The binder covers a surface formed by one face of a helix and the neighbouring strands and loops of its target, a DUF6894 domain-containing protein from Bosea sp. Leaf344. The binder is a nanobody, numbered sequentially along its chain. All structures are modelled, and every outcome is a prediction drawn from them rather than a measurement.

Target: MTRYYFDTGDQAAAPDEDGLDLEDSEAALRAALAALPDMLRDRDVASVREELAITVRDEAGPLFLTTVKLLARDR

Starting design: QVQLVESGGGLVQPGGSLRLSCAASGFTHNSYLVNWYRQVPGQGLEWVTSISSGGSALYADSVKGRFTVSRDNPKSTVSLQMNSLKPEDTGVYYCMALFFSSPVRRHWGQGTQVTVSS

This is the structural model for those sequences.
Amino acid sequence: MTRYYFDTGDQAAAPDEDGLDLEDSEAALRAALAALPDMLRDRDVASVREELAITVRDEAGPLFLTTVKLLARDR
Amino acid sequence: QVQLVESGGGLVQPGGSLRLSCAASGFTHNSYLVNWYRQVPGQGLEWVTSISSGGSALYADSVKGRFTVSRDNPKSTVSLQMNSLKPEDTGVYYCMALFFSSPVRRHWGQGTQVTVSS
Repeated sequence: MTRYYFDTGDQAAAPDEDGLDLEDSEAALRAALAALPDMLRDRDVASVREELAITVRDEAGPLFLTTVKLLARDR
Repeated sequence: QVQLVESGGGLVQPGGSLRLSCAASGFTHNSYLVNWYRQVPGQGLEWVTSISSGGSALYADSVKGRFTVSRDNPKSTVSLQMNSLKPEDTGVYYCMALFFSSPVRRHWGQGTQVTVSS
């Protein structure tokens, strides 16, 4: 068991201080990847172009940065 | 007001089965990770299993092959089927919903007792 931390959006404002105990880093990565589509679905249209990100950390520091970004042709 | 309520605990003999439920209310959507933890006597809180909103499940090595987690998003419930129970599975089982908001948010249930004893 290892404690993993999940920081969303502007990490400087409100990092995850509690964490989540999971079996290994693969479990932590899968948790973050499963959440990104749901976060995108919950965005309103005005903010949908903003990059969504989850940084996964352990006690030693960042392990993964997972992101979703909508790119659209300029008009 | 967000609430999680566990149910289905009880006393069972070794080798038996139980099905736990975690019922969620006050949530506006199902976009959250549901986690099962257990408090084993004489030990700290131990992660058991997690299930995503899309149904992807993860299991601790100690329960793989014996426990199965499933999720019914329309009913806002998560079930934990526990088979081949052992005395070491005895404990208070908690569900926890993890929302990937900014910052992340956690909601805990009050727990349900599982006792495996002859």

The starting design, which has no reliable modelled placement on the target, serves as the first lead. Replacements are always in the binder.

Trial 1 changes CDR3 Arg106 to Asn, with no known contacts to start from. Against the current lead, predicted binding is worse. The variant also lacks a dependable pose, so the cost of removing the charge has no structural explanation.

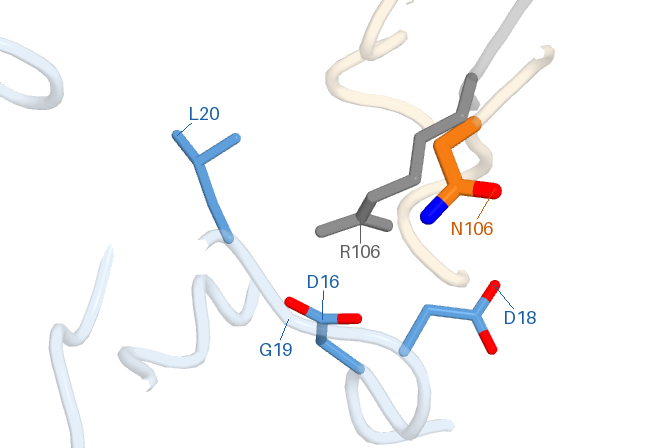
Arg106 to Asn near target Asp16 and Gly19, with the old side chain gray, the new one orange and target residues blue. Throughout, dashed lines are the polar contacts of just the one model drawn; the description keeps to bonds found in a majority of the models.

Trial 2 combines Ser52 to Gly in CDR2 with Val104 to Leu in CDR3, neither having established contacts. The pair is a predicted regression. The placement stays uncertain, and the effects cannot be separated.

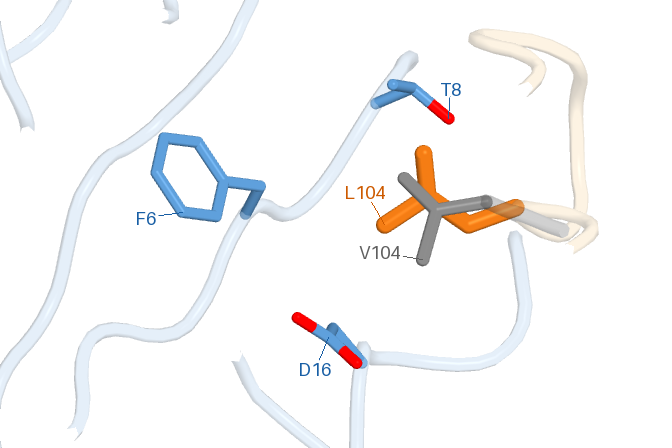
Val104 to Leu near target Phe6, Thr8 and Asp16.

Trial 3 changes CDR3 Ser101, also without defined contacts, to Thr. As a result, computed affinity roughly holds, and the lead is unchanged. Thr101 makes a backbone hydrogen bond with target Thr8, but no overall gain follows.

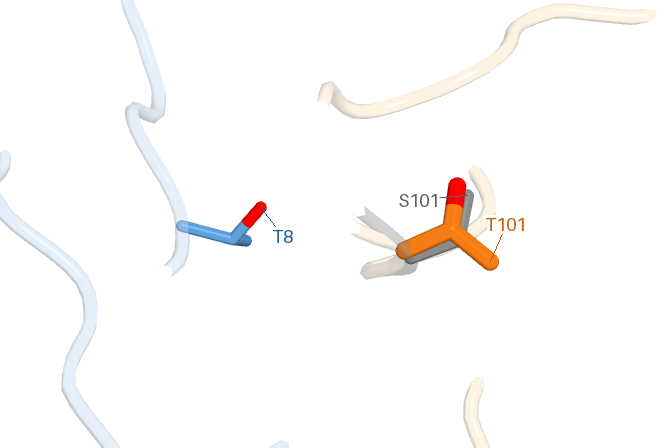
Ser101 to Thr beside target Thr8.

Trial 4 returns to the unplaced Ser52 and changes it to Lys. The target is predicted to find this variant a looser partner. No trustworthy pose emerges to show why.

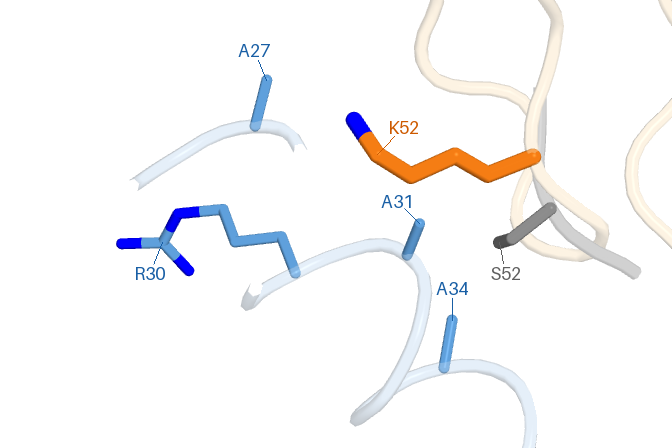
Ser52 to Lys near target Ala27, Arg30, Ala31 and Ala34.

Trial 5 changes Arg106, its contacts still unknown, to Gly. The variant is expected to fall short of the current lead. It too remains unplaced, although the losses with both Asn and Gly suggest that a long, positive side chain is useful here.

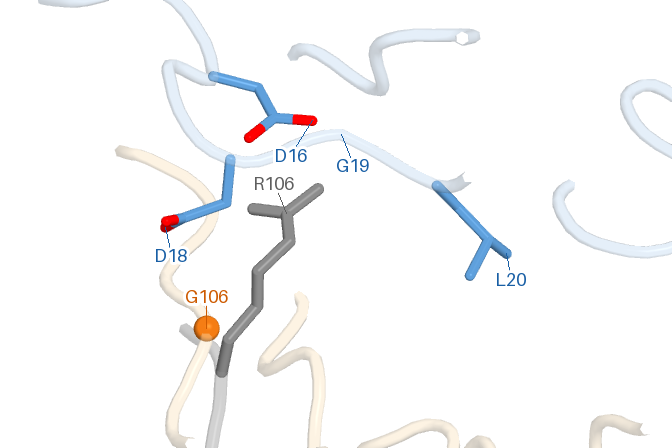
Arg106 to Gly near target Asp16, Asp18, Gly19 and Leu20.

Trial 6 pairs Ser102 to Tyr with Arg106 to Lys, both CDR3 positions without settled contacts. With these applied, predicted binding is enhanced, and the variant becomes the current lead. Tyr102 lies against target Thr8, Gly9, Ala14 and Met39, while Lys106 forms a salt bridge with target Asp16 and rests on Gly19. A broad ring covering small residues and a complementary charge could both help anchor the loop.

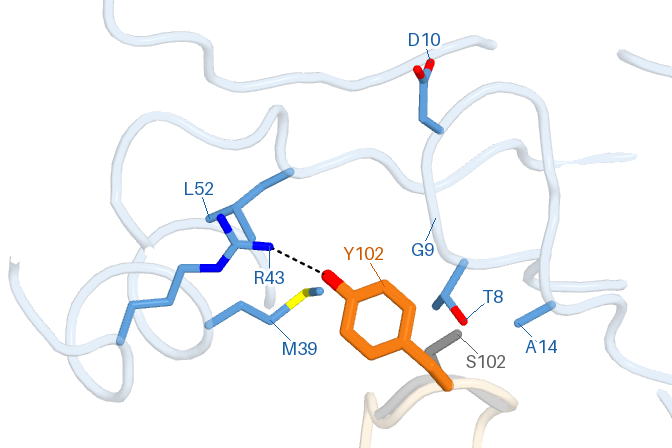
Ser102 to Tyr among target Thr8, Gly9, Ala14 and Met39.

Trial 7 changes Tyr102, which covers target Thr8, Gly9, Ala14 and Met39, to Lys. Relative to the current lead, modelled binding is far worse. The pose is no longer reliable, probably because a flexible, charged chain substitutes poorly for a ring on this uncharged patch.

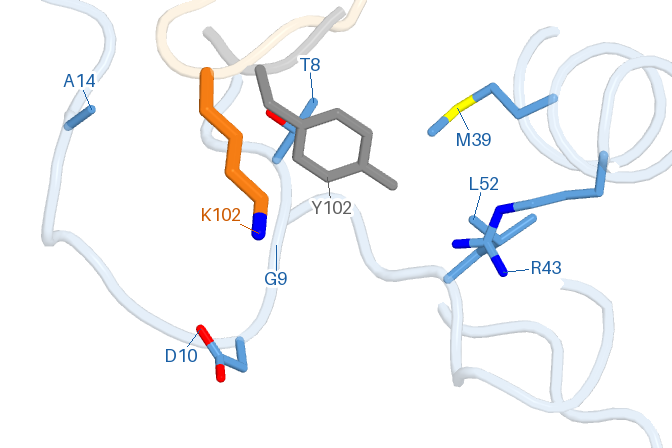
Tyr102 to Lys near target Thr8, Gly9, Ala14 and Met39.

Trial 8 combines Ser101 to Gln with Tyr102 to His. In the lead, Ser101 has a backbone hydrogen bond with target Thr8, beside the patch under Tyr102. The prediction is a large regression, with no dependable placement. The smaller, more polar ring may cover the patch poorly, or Gln may disturb the loop.

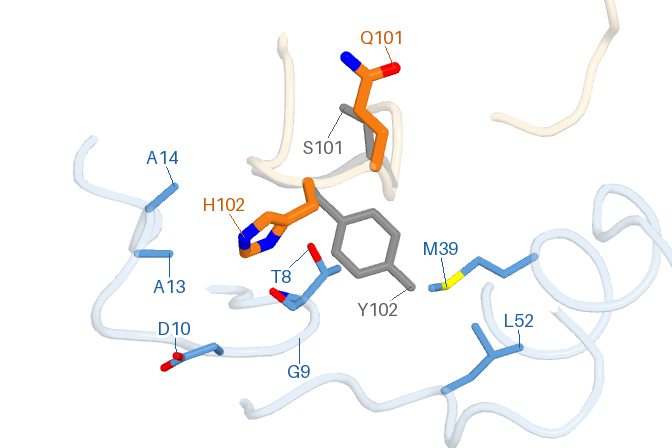
Ser101 to Gln and Tyr102 to His near target Thr8, Gly9, Ala14 and Met39.

Trial 9 changes Val104, which rests against target Asp16, to Tyr. Predicted affinity decreases sharply. The model cannot place the variant with confidence, which suggests too little room for a large ring here.

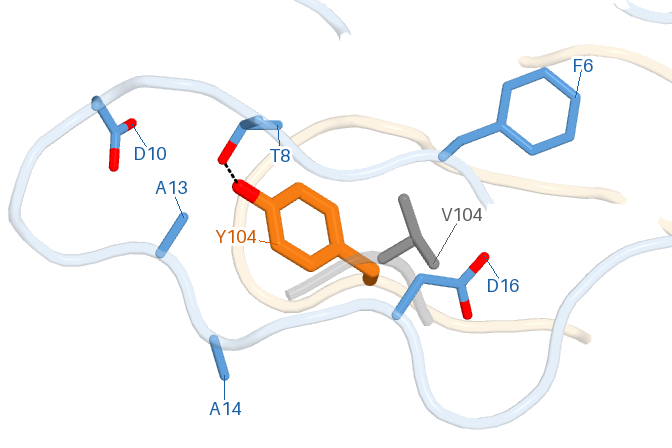
Val104 to Tyr near target Phe6, Thr8 and Asp16.

Trial 10 changes Tyr102, on its patch between target Thr8 and Met39, to Val. The modelled result is a looser partner for the target. Val102 still touches target Thr8, Gly9 and Ala14 but no longer Met39. Nonpolar character seems sufficient to keep a pose, while full coverage appears to need the reach of Tyr.

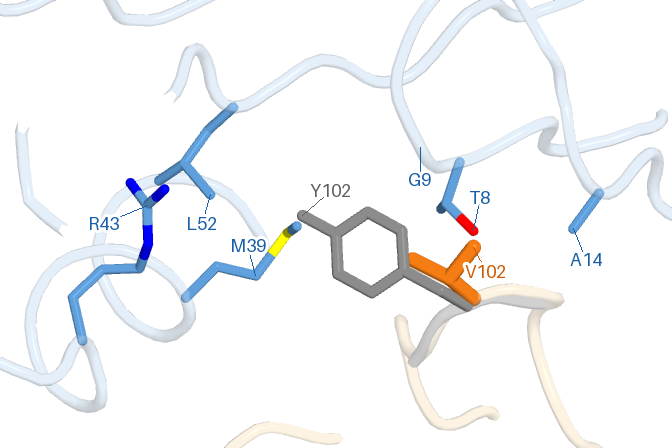
Tyr102 to Val among target Thr8, Gly9, Ala14 and Met39.

Trial 11 pairs Ser50 to Val in CDR2 with Phe100 to Leu in CDR3. Ser50 only grazes target Leu22, whereas Phe100 sits among target Phe6, Ala35, Met39 and Ile54. The variant is expected to fall far short of the current lead, and its pose becomes uncertain. Underfilling that hydrophobic site between helix and strands is a plausible cause, though Val50 may contribute.

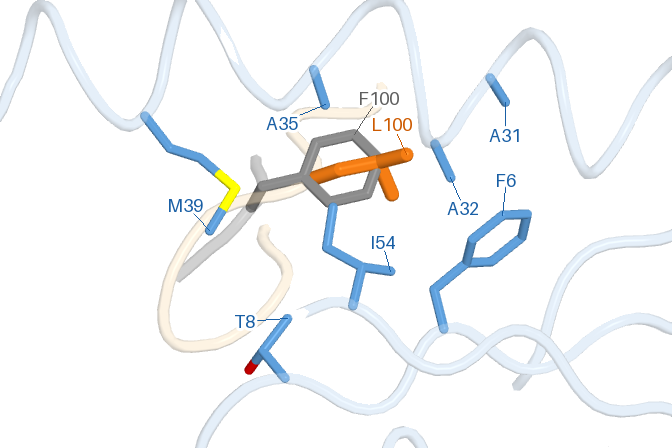
Phe100 to Leu near target Phe6, Ala35, Met39 and Ile54.

Trial 12 combines Tyr102 to Leu with Val104 to Ile, at the residues covering the target's Thr8 patch and Asp16, respectively. Binding is predicted to be reduced. Ile104 keeps the contact with target Asp16, but Leu102 retains only target Thr8 and Ala14. The lost coverage of Gly9 and Met39 echoes the result with Val102, although Ile104 is not tested alone.

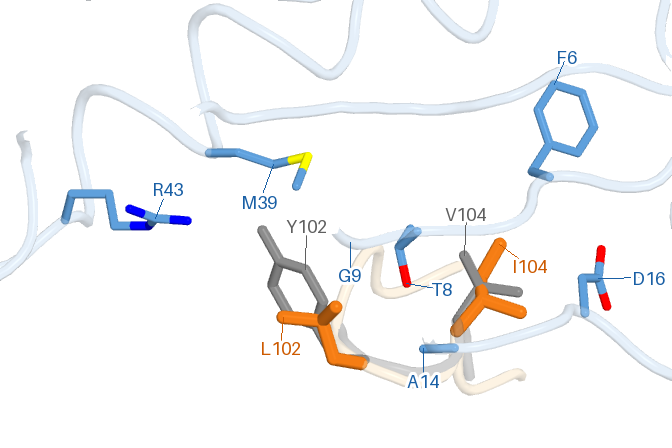
Tyr102 to Leu and Val104 to Ile near target Thr8, Ala14, Asp16 and Met39.

Trial 13 pairs Phe99 to Lys with Ser101 to Thr in CDR3. Phe99 has no persistent target contact, and Ser101 has its backbone hydrogen bond with target Thr8. Computed binding is better than that of the current lead, and both replacements are carried forward. Lys99 forms a salt bridge with target Asp42, Thr101 preserves the hydrogen bond, and framework Trp47 gains contact with target Asp21. The new charge pair is an attractive explanation, but Thr101 was neutral only in an earlier background and may share in the gain.

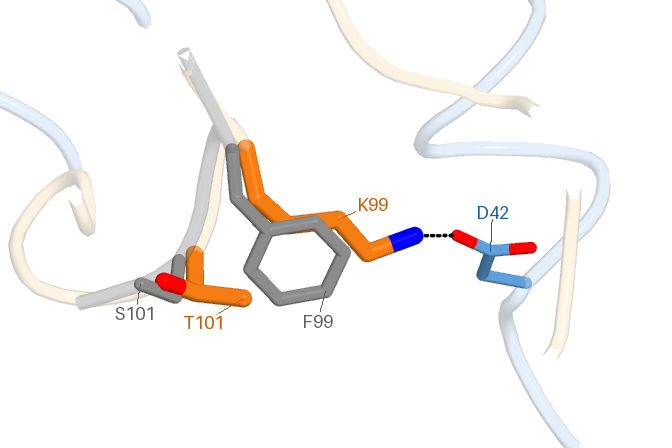
Phe99 to Lys and Ser101 to Thr, shown with target Asp42.

Trial 14 changes CDR1 Ser31, which touches target Asp38 and hydrogen-bonds to Asp42, to Thr. This is a predicted improvement and becomes the current lead. Thr31 keeps both interactions and also packs against target Asp42. The added methyl group probably improves the fit to the helix while the hydroxyl remains available for bonding.

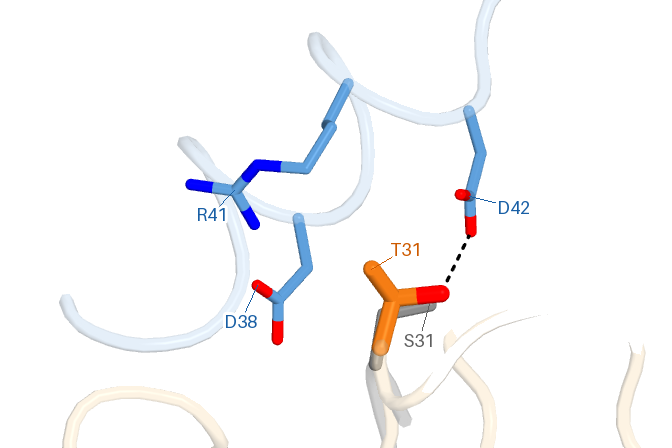
Ser31 to Thr beside target Asp38, Arg41 and Asp42.

Trial 15 combines Thr101 to Asn with Lys106 to Ser. Thr101 makes the backbone hydrogen bond with target Thr8, and in this lead Lys106 hydrogen-bonds to the backbone of target Gly19. Computed affinity drops steeply, and no reliable pose remains. Ser probably lacks the reach and charge for this acidic target loop, as Asn and Gly may have, but the replacement at 101 could also be responsible.

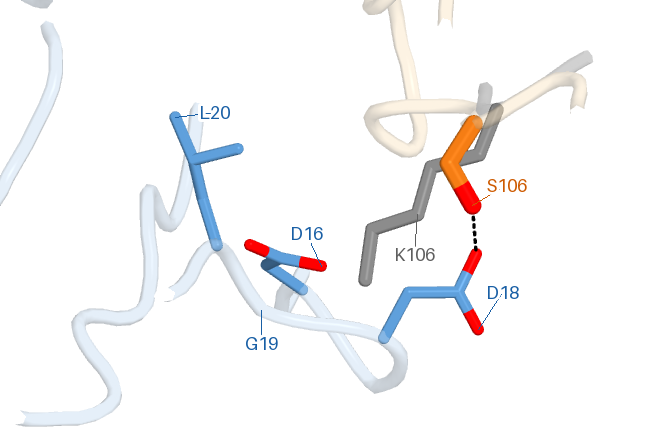
Lys106 to Ser near target Asp16, Asp18, Gly19 and Leu20.

Trial 16 pairs Leu33 to Gly in CDR1 with Ser53 to Lys in CDR2. Leu33 brushes target Ala31, and Ser53 hydrogen-bonds to target Asp38. The target is predicted to find the variant a much looser partner, and its placement is unresolved. Gly may leave a gap or loosen CDR1, while Lys, despite its complementary charge, may be too long to replace a close hydroxyl contact.

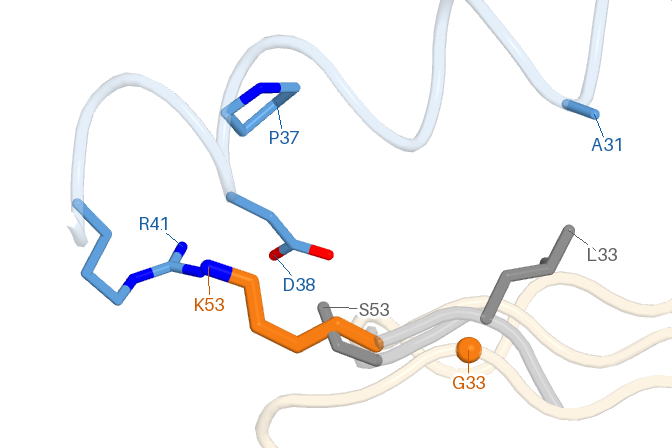
Leu33 to Gly and Ser53 to Lys, laid onto the lead's pose near target Ala31, Asp38 and Arg41.

Trial 17 changes CDR1 Asn35, in marginal contact with target Leu20, to Met. The variant is expected to surpass the current lead and is kept. Met35 packs against target Leu22. Elsewhere, binder Leu33 settles onto target Ala31 and Ala35 and binder Met96 meets target Leu20, while binder His29 loses a hydrogen bond to target Asp42. A flexible, nonpolar chain probably suits the leucine surface better than an amide does.

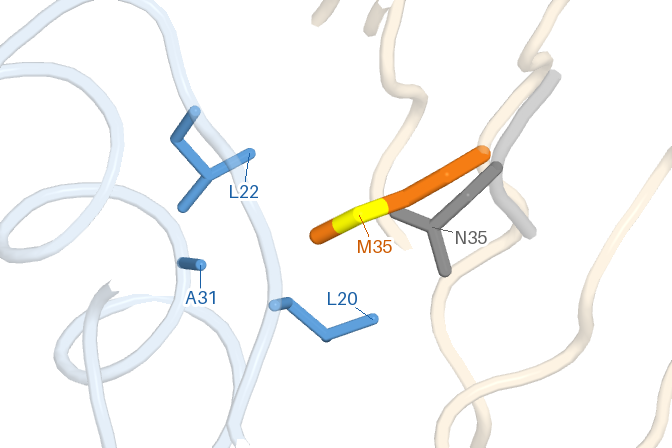
Asn35 to Met near target Leu20, Leu22 and Ala31.

The best design overall carries Thr31, Met35, Lys99, Thr101, Tyr102 and Lys106. It is predicted to bind far better than the starting design, with a confidently modelled interface.

Final design: QVQLVESGGGLVQPGGSLRLSCAASGFTHNTYLVMWYRQVPGQGLEWVTSISSGGSALYADSVKGRFTVSRDNPKSTVSLQMNSLKPEDTGVYYCMALKFTYPVRKHWGQGTQVTVSS

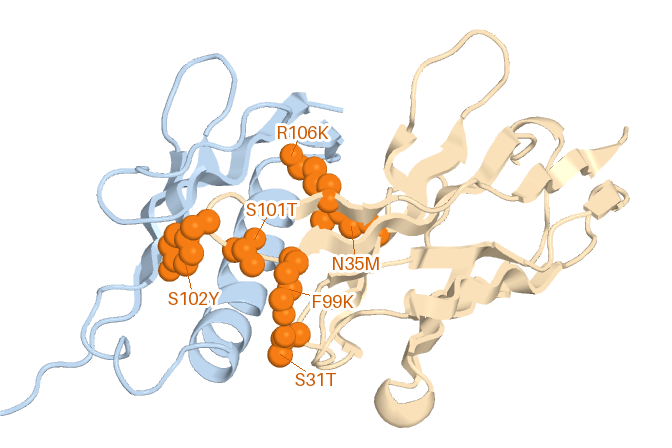
The final complex, with the target pale blue, the binder pale orange and side chains that differ from the start as orange spheres.

The predictions favor a nonpolar centre bordered by partners for the target's aspartates. CDR3 carries much of the interface, with Phe100 among target Phe6, Ala35, Met39 and Ile54, and Tyr102 spanning target Thr8, Gly9, Ala14 and Met39. Binder Leu33 covers the helix alanines, while Met35, Met96 and Leu98 cover target Leu20 and Leu22. At the edges, the models favor Lys99 and Lys106 opposite target Asp42 and Asp16, and small hydroxyl-bearing residues, Thr31 and Ser53, against target Asp42 and Asp38. Ser or Thr suits binder position 101, and compact Val suits 104.

The predictions disfavor Lys or aliphatic residues at binder position 102, a large ring at 104, short neutral residues at 106 and Lys at 52. Shrinking Phe100 or Leu33, lengthening Ser53 and placing an amide at 101 also look unfavorable, although each was tried only alongside another replacement.